Substitutions in a minibinder against a TonB C-terminal domain-containing protein

The target is a TonB C-terminal domain-containing protein from Flavobacteriaceae.

Target sequence: MKKILLITFFVIGGMGVSNAQEQTTPVWPGCENAEDQKACFNQKLSEHVRNNYEYPMNDNNEYVRGKVTVSFDINEEGKVVVNSVEGPEPEVNQAAREMLNKIPKMKPGTLQGEPDSRTFTVPFNF

Starting binder: SEEEIEKAKESYVLMMFLINGLPHPKEEMKSEEYYKEKFKEYMKENGLEGSKELLENFEKELKKIFSQ

Here is the predicted structure of the unmutated complex.
């Protein structure tokens, strides 16, 4: 009678790949312990815009208002990179760019557990 | 999941109103009730009129803004 040596394979927790989050949001300073990370990021972004946008004035000391659409990344190092600022009023475009450049460095978003660049497109009615 | 999509939509709707629906500090601020009613209209435009949680979250943010 042939004795077959049964090799028992131990399944080691190689399921770490299946447990990695698919994609996570950048973590704005103060959101480290937030229960809903996306909501916390959105709240911080809205506060940042309200607190840091400075309405420009024209040559007649009148406030210049306008719509502007911005595109920016939070890159793999957690730094803001402005991709575009597009609107009909140059003064509004510049003020928006200056406000975006004040966004603090933060913990970057991740894809499959690794830092990745995350792009945001936001319309403003300034 | 459908729940995750809805919650993400609610978070985006709240952010967009806080950015675009409130006056800049150099403009006349109307009453809290005025902005609550405007936000309800905005929720309806986005198909979210039934979300009591979203309205409560807005009211919390609005109170912070008015207390500054």
């Amino acid at each position: 009678m042939k004795k077959i040596l049964l090799i028992t394979f131990f399944v080691i927790g190689g399921m770490g790949v299946s447990n990695a989050q698919e994609q996570t949001t950048p973590v704005w300073p103060g959101c480290e312990n937030a229960e809903d990370q996306k909501a916390c990021f959105n709240q911080k972004l809205s506060e940042h815009v309200r607190n840091n946008y400075e309405y420009p004035m024209n040559d007649n000391n009148e406030y210049v208002r306008g719509k502007v659409t911005v595109s920016f990344d939070i890159n793999e190092e957690g730094k803001v990179v402005v991709n575009s600022v597009e609107g009909p009023e140059p003064e509004v475009n510049q003020a928006a760019r200056e406000m975006l450049n004040k966004i603090p460095k933060m913990k970057p978003g991740t894809l499959q557990g690794e830092p990745d660049s995350r792009t945001f497109t936001v319309p403003f009615n300034f | 999941s459908e729940e995750e999509i809805e919650k993400a939509k609610e978070s985006y709707v709240l952010m967009m109103f806080l950015i675009n629906g409130l006056p800049h500090p150099k403009e006349e601020m109307k009453s809290e009730e005025y902005y609550k009613e405007k936000f309800k209209e905005y929720m309806k435009e986005n198909g979210l009129e039934g979300s009591k949680e979203l309205l409560e979250n807005f009211e919390k943010e609005l109170k912070k803004i008015f207390s500054q």

All structures and changes in binding described here are computed predictions, and none has been confirmed by measurement.

Round 1 makes N20S in the binder's first helix. Asn20 hydrogen-bonds to the target backbone at Pro123 and Asn125 and rests against Phe124 and Asn125. Is the substitution predicted to help or hurt?

Result: It hurts badly, and the starting design remains the current lead. The variant has no reliable bound pose. Serine can form hydrogen bonds, but it is probably too short to bridge the backbone groups that the asparagine amide reaches.

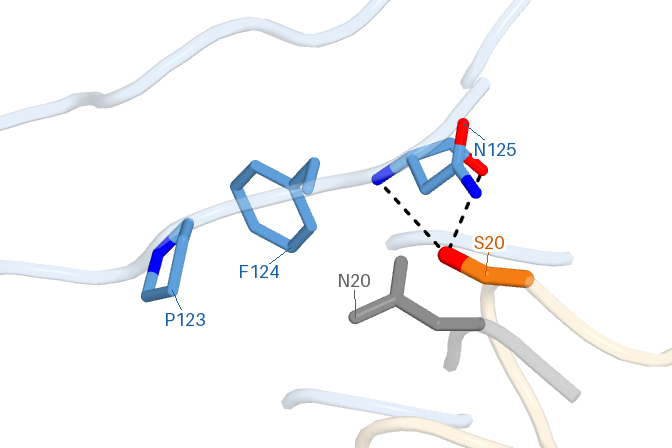
N20S beside target Pro123, Phe124 and Asn125, with the old side chain gray, the new one orange and target residues blue. Here and below, any dashes link polar atoms that lie close in one sampled model; only those that persist from model to model count as bonds in the text.

Round 2 pairs S11I with I19L in the first helix. Ser11 touches target Ala39 and hydrogen-bonds to Asn42, while Ile19 sits against target Ser46, Val49 and Phe124. Which tag fits the prediction: better, worse or tie?

Result: Worse, by a wide margin, and the binder cannot be placed with confidence. Isoleucine lacks serine's hydroxyl, and leucine branches at a different carbon from isoleucine. A lost hydrogen bond, a poorer fit or both could be responsible.

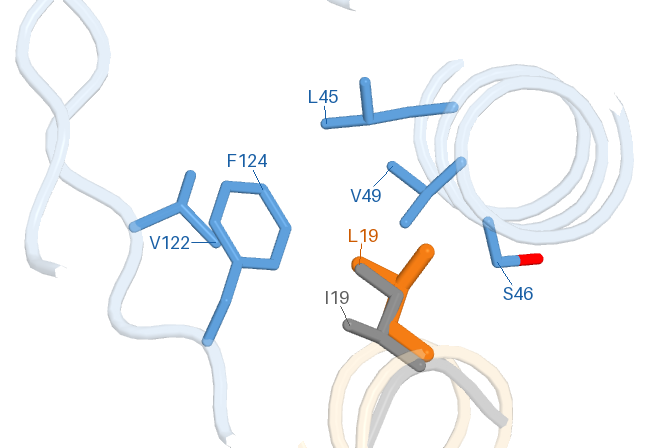
I19L laid onto the earlier pose, with target Leu45, Ser46, Val49, Val122 and Phe124.

Round 3 combines M16L and N20L. Binder Met16 lies against target Pro123, one helical turn from Asn20 and its bonds to the target backbone. Is predicted binding lower or higher afterward?

Result: Much lower, with no dependable pose. A leucine side chain cannot make hydrogen bonds, so losing the amide is a plausible cause here as in round 1, although M16L may contribute.

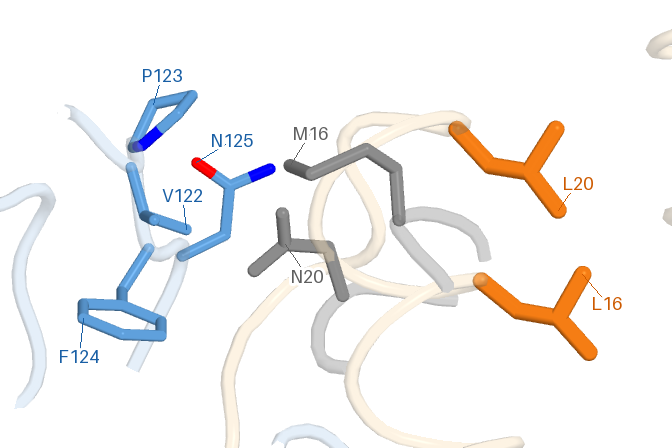
N20L and M16L laid onto the earlier pose, beside target Val122, Pro123, Phe124 and Asn125.

Round 4 makes L22E in the loop after the first helix, where Leu22 leans on target Arg50. Is this favourable or unfavourable for modelled binding?

Result: Strongly unfavourable, and no convincing complex emerges. Glutamate near arginine might suggest a salt bridge, but arginine also has a hydrocarbon stem. Leucine may fit against that stem in a way a charged group cannot.

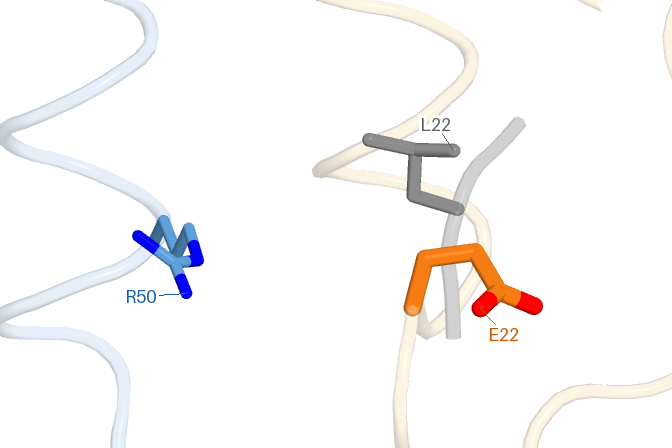
L22E next to target Arg50.

Round 5 introduces M15L and I19W in the first helix. Met15 contacts target Asn42 and Leu45, and Ile19 meets target Ser46, Val49 and Phe124. Is the pair expected to be neutral for binding?

Result: No, it is highly detrimental, leaving the pose uncertain. Tryptophan may be too large for the space isoleucine fills, and leucine lacks methionine's flexible reach. Their effects cannot be separated.

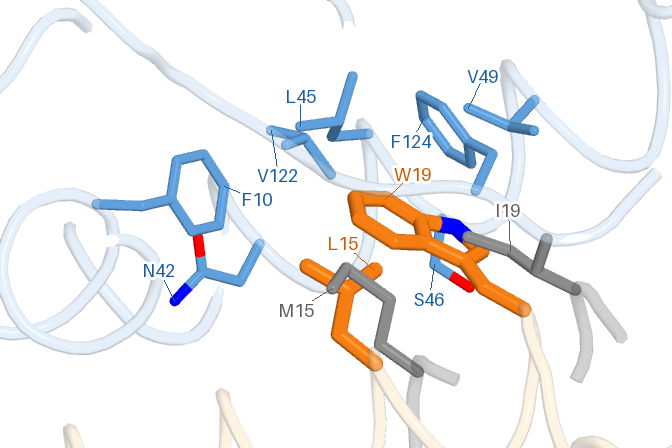
I19W and M15L among target residues including Asn42, Leu45, Ser46, Val49 and Phe124.

Round 6 applies A8E and M29R, still to the starting design. Ala8 in the first helix only grazes target Lys38, and Met29 in the loop only grazes target Arg50. Does the pair help or hurt in the prediction?

Result: It helps, and both substitutions enter the current lead. Glu8 lies along target Lys38 and forms a salt bridge with it, while binder His24 gains contact with target Tyr63. Arg29 has no lasting contact, so the new charge pair is the likelier cause, though it is not tested alone.

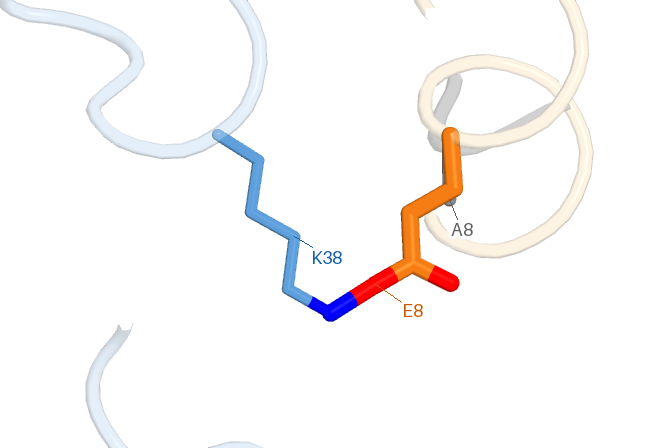
A8E beside target Lys38.

Round 7 makes S11Q, replacing the first-helix serine that touches target Ala39 and hydrogen-bonds to Asn42. Is the computed verdict better, worse or tie?

Result: Worse. Gln11 still touches Ala39, but its hydrogen bond goes to target Asp36. The binder shifts, and its Lys64 loses a salt bridge with target Glu47. Together with round 2, this suggests that a small polar residue lets the helix sit close.

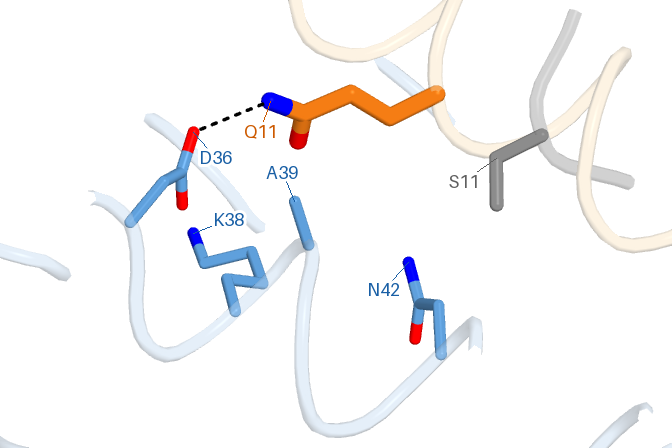
S11Q with target Asp36, Lys38, Ala39 and Asn42.

Round 8 makes L22F in the loop. In the current lead, Leu22 only brushes target Arg50. Is modelled binding lower or higher after the substitution?

Result: Lower. Phe22 finds no stable contact with the target. Since glutamate also fares poorly here, the position may need leucine's shape as well as its nonpolar character, though such a light contact explains little.

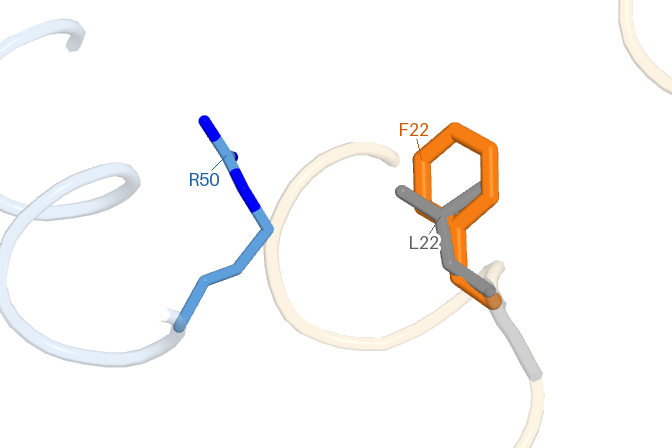
L22F near target Arg50.

Round 9 joins M16Q in the first helix with H24E in the loop. Met16 now contacts target Val122 and Pro123, and His24 touches target Tyr55, Tyr63 and Arg65. Is the prediction favourable or unfavourable?

Result: Unfavourable. Gln16 keeps only Pro123, while Glu24 meets target Arg50 and Tyr55 and has a backbone hydrogen bond with Arg65. As the pose moves, binder Pro25 replaces Lys26 against Tyr63, and Glu28 takes over Glu27's salt bridge to Arg65. More polar side chains may suit these largely nonpolar surfaces less well, but neither substitution is isolated.

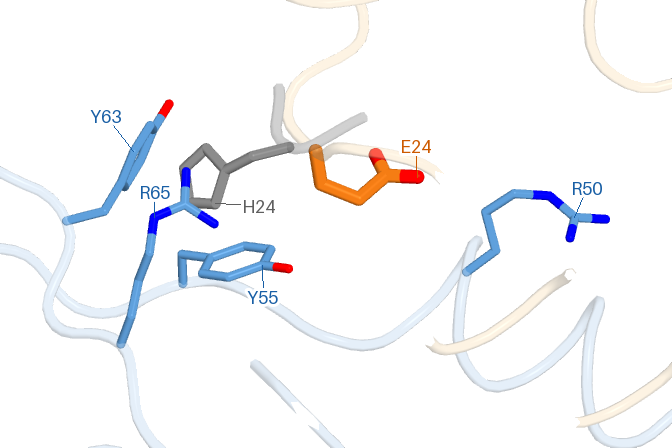
H24E with target Arg50, Tyr55, Tyr63 and Arg65.

Round 10 makes L18Y and H24Y. Leu18 in the first helix lightly touches target Ser46 and Arg50, and His24 lies against target Tyr55, Tyr63 and Arg65. Is this neutral for predicted binding?

Result: No, it is very detrimental. Tyr18 remains marginal, while Tyr24 reaches target Val49, Arg50, Tyr55 and Phe126. The loop rearranges its contacts in a shifted pose, and binder Met15 and Met16 lose target Leu45 and Val122, respectively. The loop's gains may come at the cost of seating the first helix.

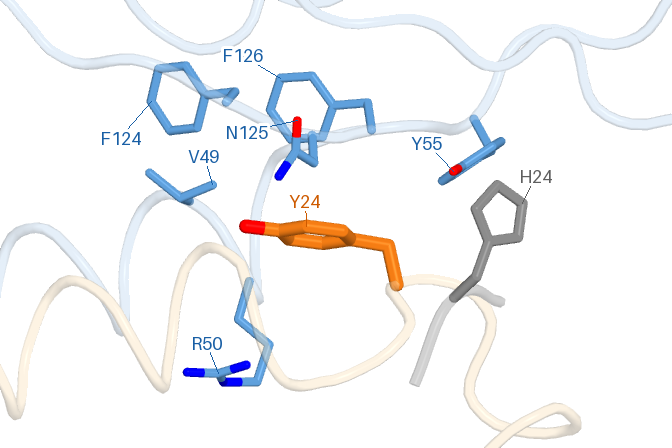
H24Y with the old binder laid onto the new pose, near target Val49, Arg50, Tyr55 and Phe126.

Round 11 pairs P25V with I65T. Binder Pro25 in the loop rests on target Tyr55, and binder Ile65 in the third helix rests on target Arg50. Are they expected to help or hurt?

Result: Neither, and the current lead stays. Val25 contacts target Tyr63, and Thr65 hydrogen-bonds to Arg50. The pose shifts, giving binder Glu28 a salt bridge with target Arg65, while His24 loses Tyr63 and Arg65 and Lys26 loses Tyr63. Gains and losses seem roughly to cancel.

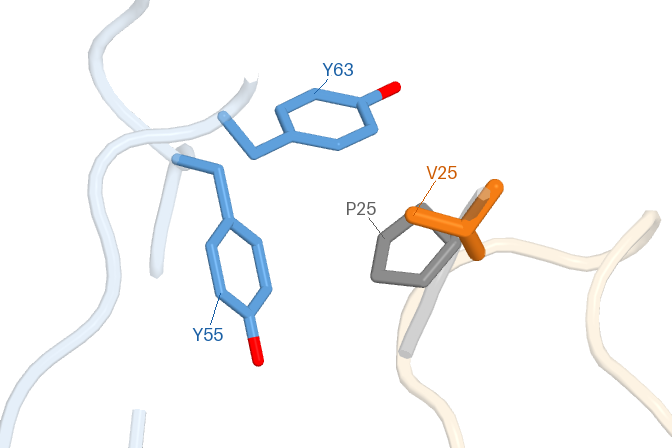
P25V beside target Tyr55 and Tyr63.

Round 12 makes E27Y and I65K. Glu27 in the binder loop forms a salt bridge with target Arg65, and binder Ile65 contacts target Arg50. Is the variant predicted to be better, worse or tied?

Result: Far worse, with no trustworthy pose. Tyrosine removes a charge pair, and lysine puts positive charge near Arg50, where uncharged threonine appears tolerated. Either could account for the drop.

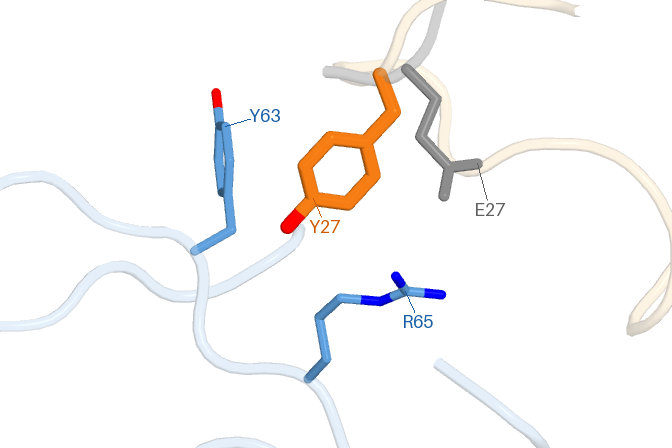
E27Y beside target Tyr63 and Arg65.

Round 13 makes E6K in the first helix, where Glu6 has no consistent contact with the target. Is computed binding lower or higher after this charge reversal?

Result: Higher, and E6K joins A8E and M29R in the current lead. Lys6 has no consistent target contact either, so the contacts do not explain the gain.

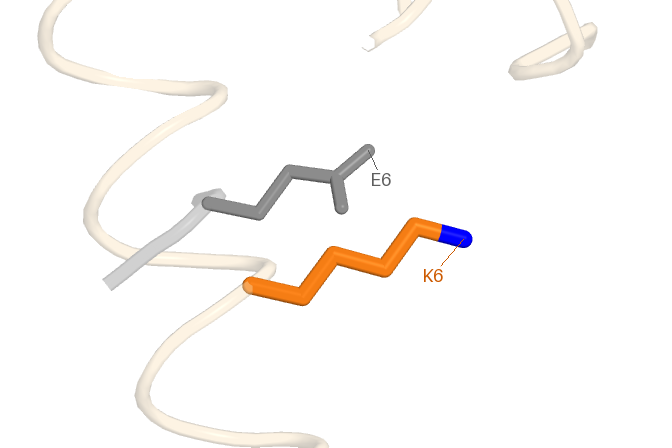
E6K, with no target residue close enough to be drawn.

Round 14 combines I19R and L22A. Binder Ile19 nestles against target Ser46, Val49 and Phe124, and Leu22 in the loop skims target Arg50. Is the pair favourable or unfavourable for predicted binding?

Result: Very unfavourable, and the bound position is uncertain. Arginine probably forces a charge into a mostly nonpolar site, while alanine removes most of the leucine side chain. Each replacement of Ile19 has fared badly, though always alongside another substitution.

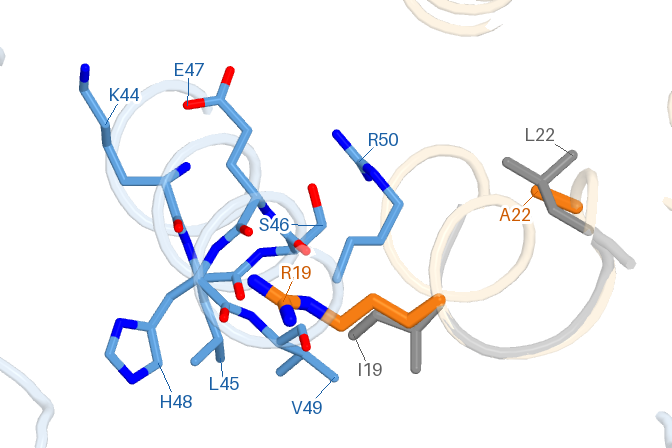
I19R and L22A laid onto the earlier pose, with target residues including Leu45, Ser46, Val49 and Arg50.

Round 15 makes K7Q and L18S in the first helix. Lys7 has only glancing contact with target Asp36, as does Leu18 with target Ser46 and Arg50. Is the change neutral in the prediction?

Result: No, it is severely detrimental. Gln7 holds no contact, and the binder shifts, with Ser18 making a backbone hydrogen bond to Arg50. These small differences hardly explain so large a loss. Leu18, also replaced in round 10, may support the binder's own structure, but K7Q cannot be ruled out.

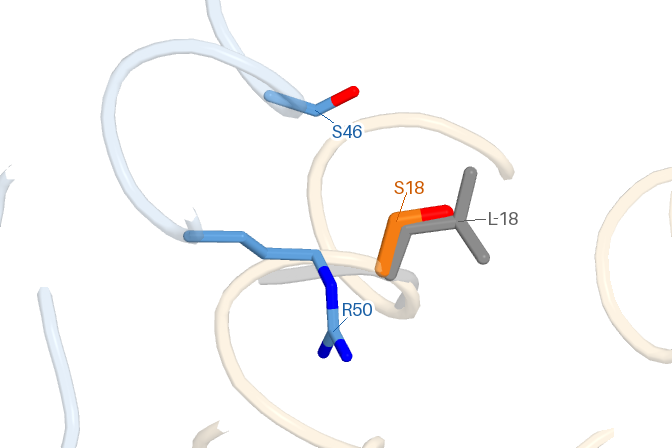
L18S near target Ser46 and Arg50.

Round 16 makes H24N alone, changing the loop histidine that touches target Tyr55, Tyr63 and Arg65. Does it help or hurt modelled binding?

Result: It hurts. Asn24 keeps both tyrosines but loses Arg65 and gains nothing in exchange. A small polar amide probably covers this aromatic surface less well than the histidine ring.

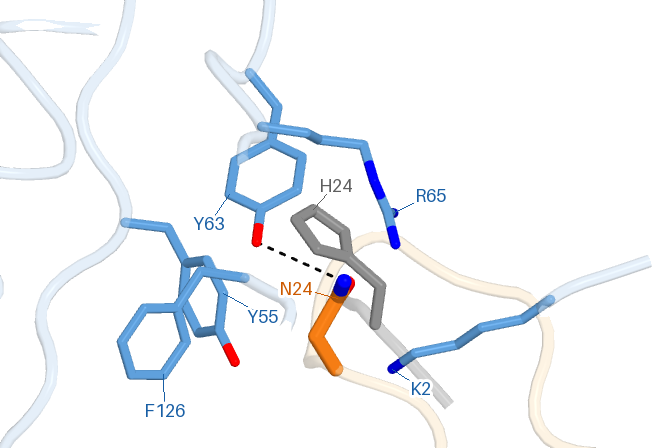
H24N with target residues including Tyr55, Tyr63, Arg65 and Phe126.

Round 17 makes H24R, again starting from histidine against target Tyr55, Tyr63 and Arg65. Which tag does the prediction earn: better, worse or tie?

Result: Tie, so the current lead keeps His24. In a shifted pose, Arg24 lies against target Tyr53, Tyr55 and Phe126. Binder Lys26 leaves Tyr63, Glu27 hydrogen-bonds to it, and Glu28 replaces Glu27 as the partner of Arg65. The new aromatic contacts may just offset what is given up.

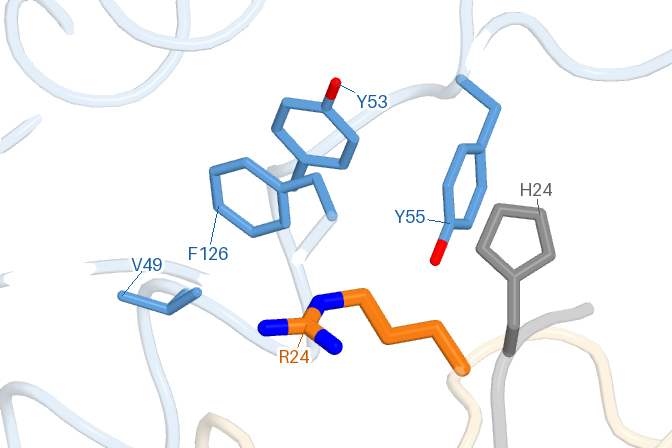
H24R with the old binder laid onto the new pose, beside target Val49, Tyr53, Tyr55 and Phe126.

Round 18 pairs H24L with E32K. His24 contacts target Tyr55, Tyr63 and Arg65, while Glu32 in the binder's second helix has no regular target contact. Is predicted binding lower or higher?

Result: Higher, and both substitutions are kept. The pose shifts, and Leu24 settles against target Arg50, Tyr53, Tyr55 and Phe126. Binder Leu18 and Pro23 gain backbone hydrogen bonds with Arg50, and Leu22 closes against it. Binder Met16 loses Val122, Lys26 loses Tyr63, and Glu27 loses its salt bridge. Leucine plausibly fills the aromatic patch without arginine's charge or tyrosine's bulk. Lys32 makes no regular contact, but E6K shows that such a change can matter, so the credit cannot go to H24L alone.

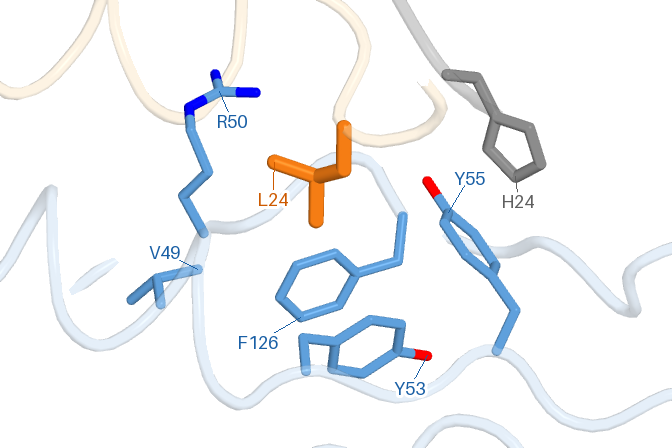
H24L with the old binder laid onto the new pose, among target Val49, Arg50, Tyr53, Tyr55 and Phe126.

The best design overall carries E6K, A8E, H24L, M29R and E32K. It is predicted to bind far better than the starting design, and its interface is modelled with confidence.

Final binder: SEEEIKKEKESYVLMMFLINGLPLPKEERKSKEYYKEKFKEYMKENGLEGSKELLENFEKELKKIFSQ

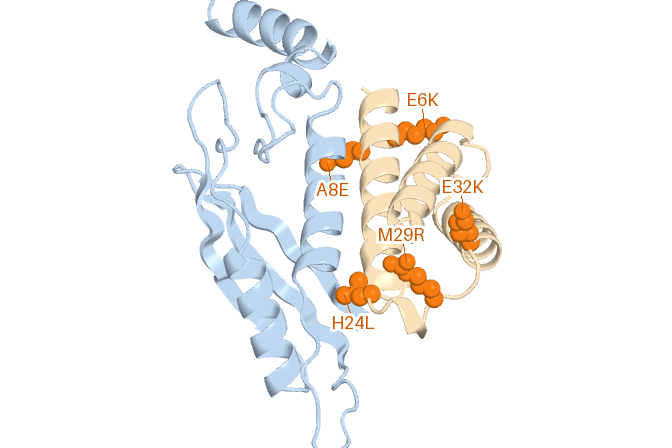
The whole final complex, with the target pale blue, the binder pale orange and side chains that differ from the start as orange spheres.

What does this target want from a binder? The predictions favour a closely fitted first helix. The clearest requirement is binder Asn20, whose amide bonds to the target backbone at Pro123 and Asn125. Small polar Ser11 suits target Asn42, and acidic Glu8 complements target Lys38. Nonpolar Met15, Met16, Leu18 and Ile19 appear worth keeping, especially Ile19 against target Val49 and Phe124, although the evidence for these residues and for Glu8 comes from paired substitutions.

In the binder loop, the predictions favour leucine at position 22 beside target Arg50 and a medium-sized nonpolar residue at position 24 against target Tyr53, Tyr55 and Phe126. Binder Ile65 and backbone hydrogen bonds further enclose Arg50, while binder Glu28 and Lys64 pair with target Arg65 and Glu47, respectively. Away from the interface, lysine is favoured over glutamate at position 6 and possibly at 32. The changes to avoid are larger residues at 11, bulk or charge at 19, loss of the amide at 20, an acid or aromatic ring at 22, a small polar residue at 24, and probably a positive charge at binder position 65.